The target was a ribbon-helix-helix domain-containing protein from Alphaproteobacteria.

Target sequence: MPPAIRKCSVSIAGHATSISLEADFWLALKAIAARRGVSLNALIAGIDSRREGNLSSALRVFVLNDLQALLTAAGFSTDPSPSDLSPDPDPPASSPPG

Starting nanobody (VHH), numbered sequentially along the chain: QVQLVESGGGLVQAGGSLTLSCVASGRPLWQFNMGWFRQAPGKEREFVAAIMSFGPSTNYADSVKGRFTISRDDAKNTVYLQMNSLKPEETAVYYCAARTTADDPSRPSNYYYWGQGTQVTVSS

Here is the predicted structure of the unmutated complex.
Amino acid sequence: MPPAIRKCSVSIAGHATSISLEADFWLALKAIAARRGVSLNALIAGIDSRREGNLSSALRVFVLNDLQALLTAAGFSTDPSPSDLSPDPDPPASSPPG
Amino acid sequence: QVQLVESGGGLVQAGGSLTLSCVASGRPLWQFNMGWFRQAPGKEREFVAAIMSFGPSTNYADSVKGRFTISRDDAKNTVYLQMNSLKPEETAVYYCAARTTADDPSRPSNYYYWGQGTQVTVSS
């Protein structure tokens, strides 16, 4: 099943902004807003005011960063380990990452 | 991960003022709810002030309300504590701390990242 993309309008700086995200990211943003004690609109507006790229991308990256912070707080490492084995060649780049 | 480095501590006379800074590195400060704590010799670490990452919400310990102000400058990745009308009993090591939750800001156990501390000494 492909992930459902949902378009929602959010008021930012007094104007409506249309945002398209996969449903799981909308659910994650709602959960993050609840955990942080702020409205979803305030969370999105705050991310928008500090972003360097497009808003949909900034929202997805913020969701990732928030999960990484939670994992660190729970005692898991979120940093990729530098290789501490013999250097292996990088895997062939037959499909670059998104 | 995030590293927090406090600075601006030192010796100040009672009634004086001091501004502490806490610089974050590794991650943007605006992603975290931030707090200031202090620990005097032989005492438990106590809450001073907190500021939320989204929205204007701040919290202060009753003992510092009206004299201390917490603020943040996201462009400099820095949170500040302006301390005015300092009292000798406010001599302590002051710590900057960070979390991603909104539960009770006054509990040190709710904060995941801590700085090394900066000494503030208030002489009479």

All structures and binding effects here were predicted by computation, and none was measured in an experiment.

The first step, Met34→Ile/Gly55→Ser/Thr100→Ile, was predicted to strengthen binding and became the reference, the design on which further substitutions were made. In the binder's CDR3 loop, Thr100 had rested against target Arg36. In a shifted pose, Ile100 kept that contact, reached the target's helical Ala69 and Leu70, and made a backbone hydrogen bond to its Arg35. A larger nonpolar side chain plausibly suited this patch. Binder positions 34 and 55 made no lasting target contact, though their contribution could not be ruled out.

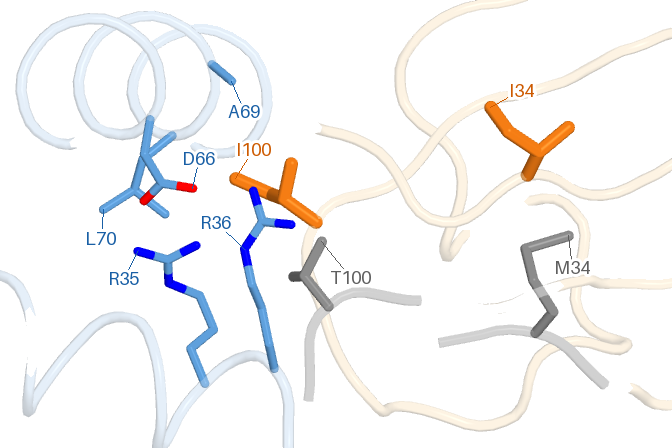
Thr100→Ile and Met34→Ile with target Arg35, Arg36, Ala69 and Leu70, showing old side chains in gray, new ones in orange and target residues in blue. Here and below, any dashes link polar atoms that lie close in one sampled model; some don't hold up in repeat predictions, and the text doesn't count them.

Step two, Ser53→Ala/Phe54→Tyr/Tyr112→Arg, brought a large predicted loss and was dropped. In CDR2, Ser53 had hydrogen-bonded to target Arg36 and Arg50, while Phe54 sat among the target's Val38, Leu43, Ile47 and Phe62. Tyr112 in CDR3 had touched target Ala73. The variant could not be placed reliably, so a hydroxyl intruding into the greasy site around Phe54 was only one possible cause.

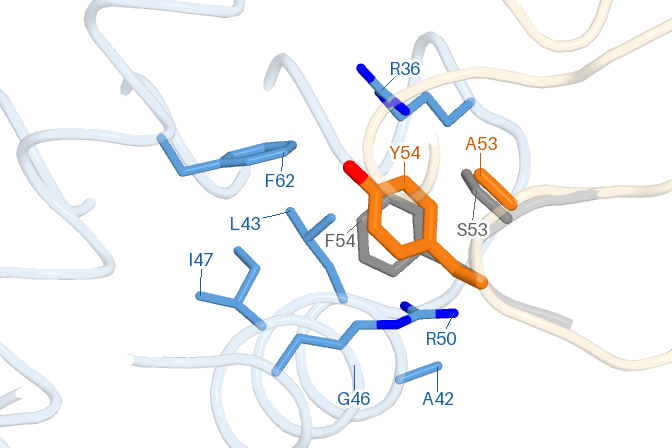
Phe54→Tyr and Ser53→Ala laid onto the earlier pose, with target Arg36, Leu43, Ile47, Arg50 and Phe62.

With Trp30→Tyr alone in step three, the modelled interaction got weaker, and the reference stayed. This CDR1 tryptophan had covered target Ile47, Arg50 and Phe62, whereas tyrosine reached only Arg50. The pose shifted and binder Gln1 met target Asp79, which apparently did not make up for the surface lost with the smaller ring.

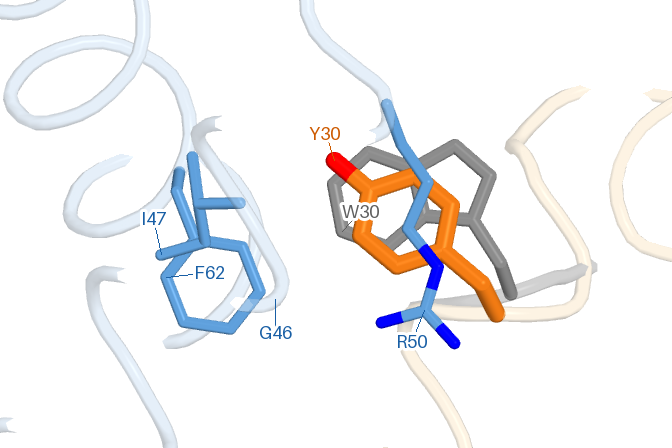
Trp30→Tyr beside target Gly46, Ile47, Arg50 and Phe62.

Met52→Trp/Ile100→Val/Tyr113→Asn, the fourth step, left predicted binding about the same and was not kept. Binder residue 52 only grazed target Arg36 in either form. The pose moved, and the shorter Val100 held on to target Arg35 and Arg36 but lost Ala69 and Leu70, while Asn113 gave up the tyrosine's contact with target Thr72. The contacts did not explain why these losses cost so little.

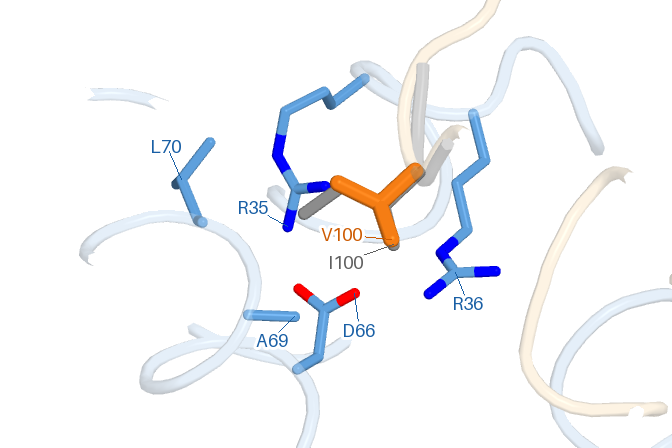
Ile100→Val with target Arg35, Arg36, Ala69 and Leu70.

Step five, Leu29→Ile, made no appreciable difference to predicted binding and was set aside. Neither isomer made sustained contact with the target from this CDR1 position, consistent with a conservative exchange that left the interface alone.

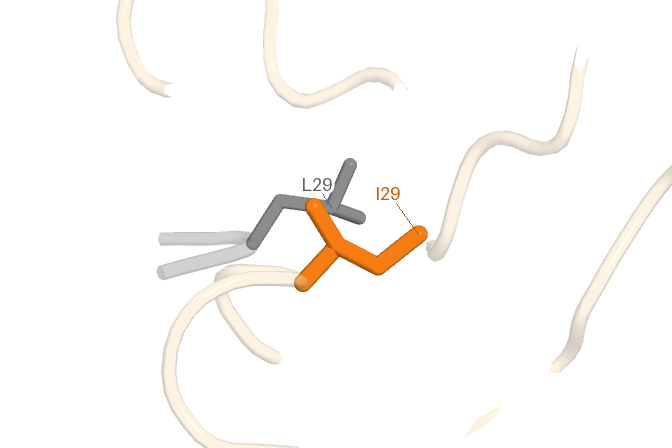
Leu29→Ile, with no target residue near enough to be drawn.

In step six, Arg27→Ala/Trp30→Tyr/Ser57→Asn gave a predicted gain and became the reference. Trimming Arg27 in CDR1 removed hydrogen bonds to target Asn65 and Gln68. In the shifted pose, however, binder Gln31 gained hydrogen bonds to target Asn65 and the backbone of Phe62. Tyr30 lay against target Arg50 and Phe62, and residue 57 stayed off the interface.

Since Trp30→Tyr alone had been unfavorable, its companions evidently mattered. Perhaps removing the long arginine let Gln31 settle against the target helix.

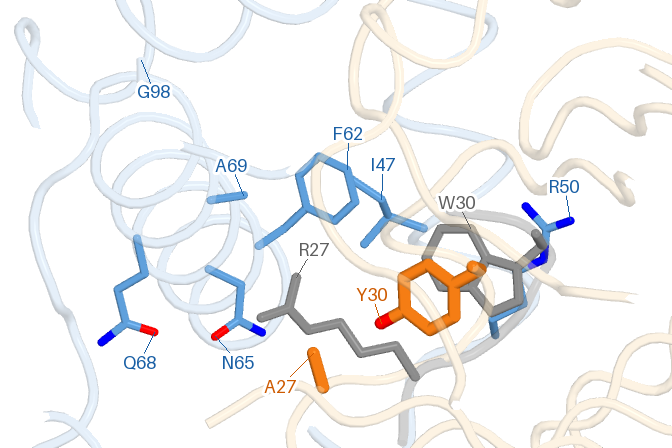
Trp30→Tyr and Arg27→Ala with target Ile47, Arg50, Phe62, Asn65 and Gln68.

The seventh step, Ala27→Pro/Ser55→Lys/Ala102→Tyr, was predicted to weaken binding greatly and was discarded. Each new side chain found a target partner: Pro27 met Asn65, Lys55 met Val38, and Tyr102 lay against Arg35 and Arg36. But the backbone hydrogen bonds from binder residues 100 and 102 to target Arg35 disappeared, as did that from Ser53 to target Arg50. The bulky tyrosine may have pushed CDR3 out of position, although it was never tried alone.

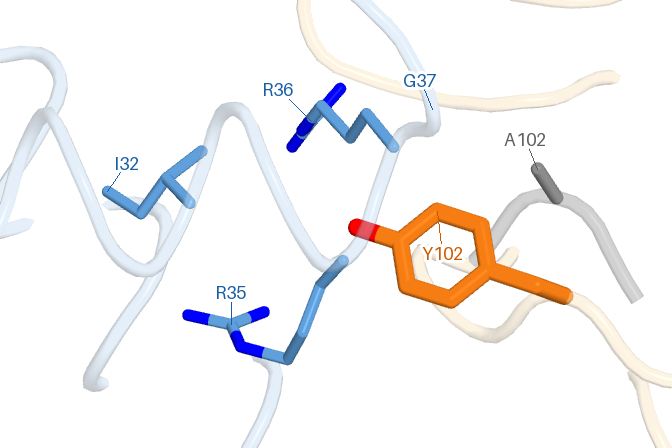
Ala102→Tyr near target Ile32, Arg35, Arg36 and Gly37.

Step eight combined Tyr30→Ser/Met52→Ala/Thr101→Met, and the variant was predicted to bind far worse, leaving the reference in place. Tyr30 had leaned on target Arg50 and Phe62, and Thr101 on target Arg35, while Met52 had no consistent partner. Losing the ring at position 30 was a reasonable suspect, but the new complex was too uncertain to show what had changed.

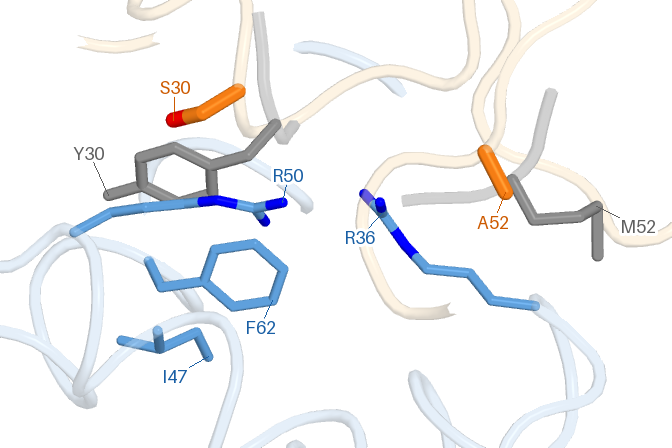
Tyr30→Ser and Met52→Ala with target Arg36, Ile47, Arg50 and Phe62.

Tyr30→Trp/Ser53→Ala/Ile100→Thr produced a predicted loss in step nine and was not carried forward. Tryptophan recovered target Ile47, but Ala53 lacked the backbone hydrogen bond to target Arg50, and Thr100 fell short of target Ala69 and Leu70. Binder Gln31 also lost its hydrogen bonds to target Phe62 and Asn65. These scattered losses probably outweighed anything the larger ring offered.

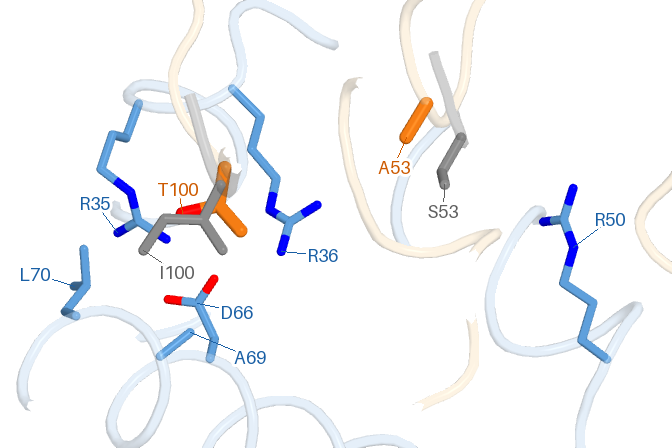
Ile100→Thr and Ser53→Ala with target Arg35, Arg36, Arg50, Ala69 and Leu70.

After Tyr30→Val/Gln31→Lys/Tyr113→Phe in step ten, the modelled interaction got much weaker, and the reference stood. No dependable pose emerged, leaving only the old contacts as clues. Gln31 had hydrogen-bonded to target Arg36, Phe62 and Asn65, and lysine would exchange its neutral amide for a positive charge near that arginine. Valine also removed the ring beside target Arg50 and Phe62, and Phe113 lacked the hydroxyl for bonding to target Thr72.

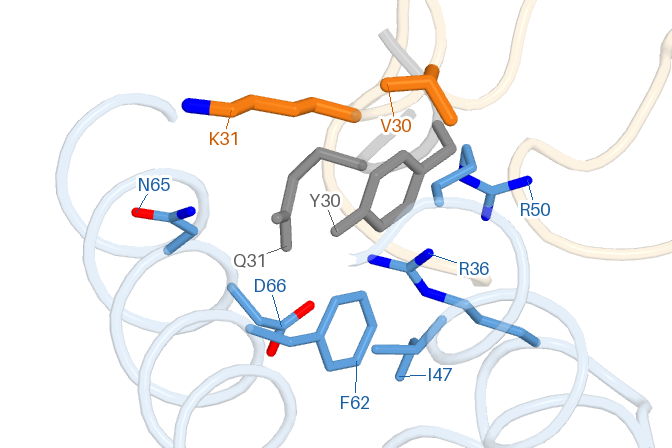
Gln31→Lys and Tyr30→Val with target Arg36, Arg50, Phe62 and Asn65.

Step eleven, Tyr113→Leu, was predicted to strengthen binding and became the reference. This CDR3 tyrosine had touched target Ala69 and Thr72 and hydrogen-bonded to the latter, whereas leucine made no persistent target contact. Its binder neighbor Tyr112 took over both partners while keeping target Ala73. The benefit therefore seemed indirect, perhaps because leucine gave the adjacent ring room to lie along the helix.

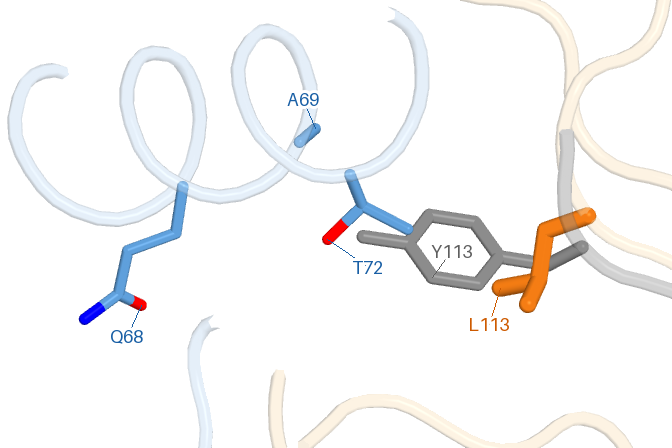
Tyr113→Leu beside target Gln68, Ala69 and Thr72.

With Met52→Ser/Ser53→Ala/Tyr112→Phe in step twelve, predicted binding held about level, so the reference was retained. Ser52 gave up only glancing contacts with target Arg36 and Val38. Ala53 preserved the backbone hydrogen bond to target Arg50, which needs no side-chain hydroxyl, and Phe112 covered the same helical patch as tyrosine. Binder Tyr30 also reached target Ile47.

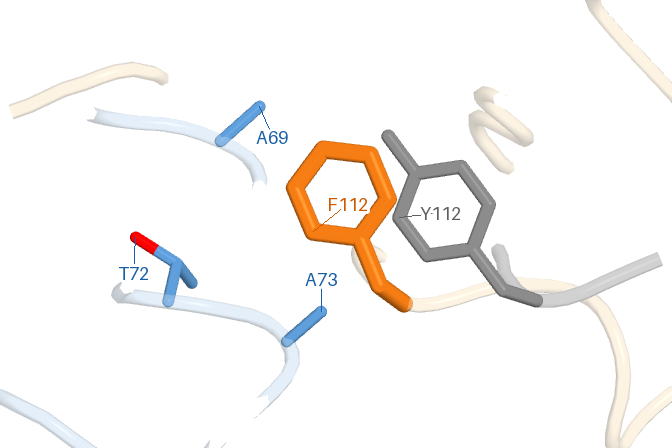
Tyr112→Phe beside target Ala69, Thr72 and Ala73.

Step thirteen, Pro28→Tyr/Tyr30→Glu/Gln31→Ala, led to a large predicted loss and was rejected. The pose shifted, with both Tyr28 and Glu30 against target Arg50. Glu30 lacked the ring's contact with target Phe62, and Ala31 kept its backbone bond to target Arg36 but lost the hydrogen bonds to Phe62 and Asn65. Binder Ser53 also let go of Arg50. Placing an acid beside that arginine apparently could not offset the disruption.

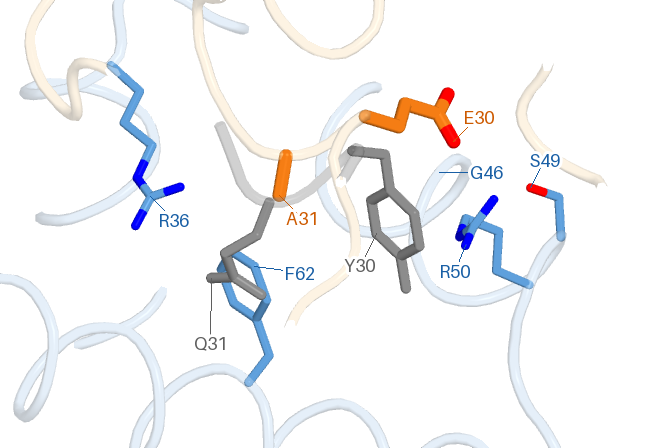
Gln31→Ala and Tyr30→Glu, with the old binder laid onto the new pose, near target Arg36, Arg50 and Phe62.

Ser53→Ala by itself, in step fourteen, made the modelled interaction far weaker and was not adopted. The backbone hydrogen bond to target Arg50 vanished, and alanine merely brushed target Val38. The effect extended to CDR1, where Tyr30 lost target Phe62 and Gln31 lost its hydrogen bonds to Phe62 and Asn65. Serine may help position both loops in this background. Step twelve had tolerated the same alanine, possibly because residue 52 was smaller there.

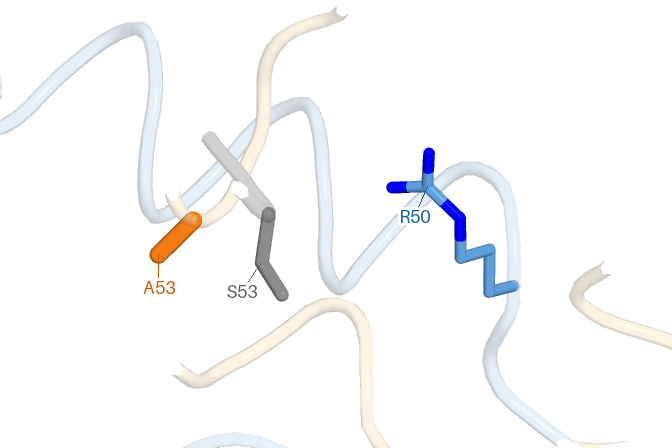
Ser53→Ala next to target Arg50.

Step fifteen isolated Tyr112→Phe, which was predicted to bind about as well as the reference and did not replace it. Both rings lay against target Ala69, Thr72 and Ala73, suggesting that the ring supplied the contact and the hydroxyl added little.

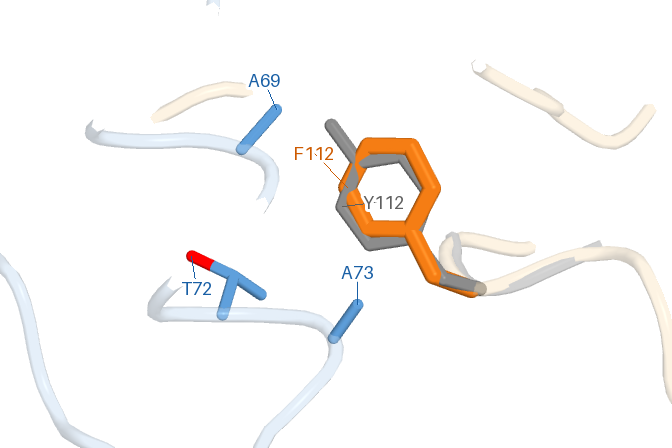
Tyr112→Phe with target Ala69, Thr72 and Ala73.

In step sixteen, Met52→Ser/Ser109→Glu/Tyr112→Phe left predicted binding essentially unchanged, and the reference remained. Phe112 again kept the tyrosine's target partners, and Ser52 shed only marginal contacts. Residue 109 in CDR3 did not engage the target as either serine or glutamate, which probably explained why the added charge was tolerated.

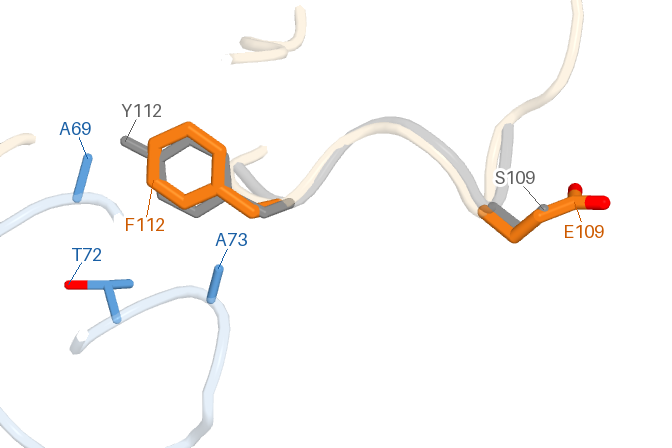
Tyr112→Phe and Ser109→Glu with target Ala69, Thr72 and Ala73.

The best design overall came from step eleven and carried Arg27→Ala/Trp30→Tyr/Met34→Ile/Gly55→Ser/Ser57→Asn/Thr100→Ile/Tyr113→Leu. It was predicted to bind far better than the starting nanobody, with a confidently modelled interface.

Final sequence: QVQLVESGGGLVQAGGSLTLSCVASGAPLYQFNIGWFRQAPGKEREFVAAIMSFSPNTNYADSVKGRFTISRDDAKNTVYLQMNSLKPEETAVYYCAARITADDPSRPSNYYLWGQGTQVTVSS

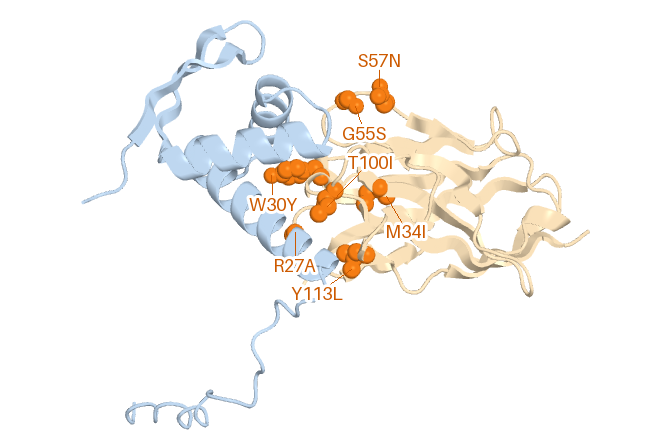
The whole final complex, with the target in pale blue, the binder in pale orange and side chains that differ from the start as orange spheres.

For this target, the predictions favored aromatic packing supported by well-placed hydrogen bonds. Binder Phe54 occupied the nonpolar patch of target Val38, Leu43, Gly46, Ile47 and Phe62, though it was never varied alone. Every reference had a ring at position 30 against target Arg50 and Phe62, with tyrosine favored only in combination. Beside it, the best designs had a small residue at 27 and the Gln31 amide bonding to target Asn65 and the Phe62 backbone. Serine was the safer choice at 53, and framework Asp74 formed a salt bridge with target Arg50.

In CDR3, the predictions favored keeping the backbone of residues 100 and 102 bonded to target Arg35, with a nonpolar side chain such as isoleucine at 100 and a small alanine at 102. Either tyrosine or phenylalanine at 112 suited target Ala69, Thr72 and Ala73, with leucine preferred to tyrosine at 113. The predictions argued against Ser53→Ala on its own, and against the combinations that removed the ring at 30, replaced Gln31, put bulk at 102, or brought a hydroxyl to 54 and a charge to 112.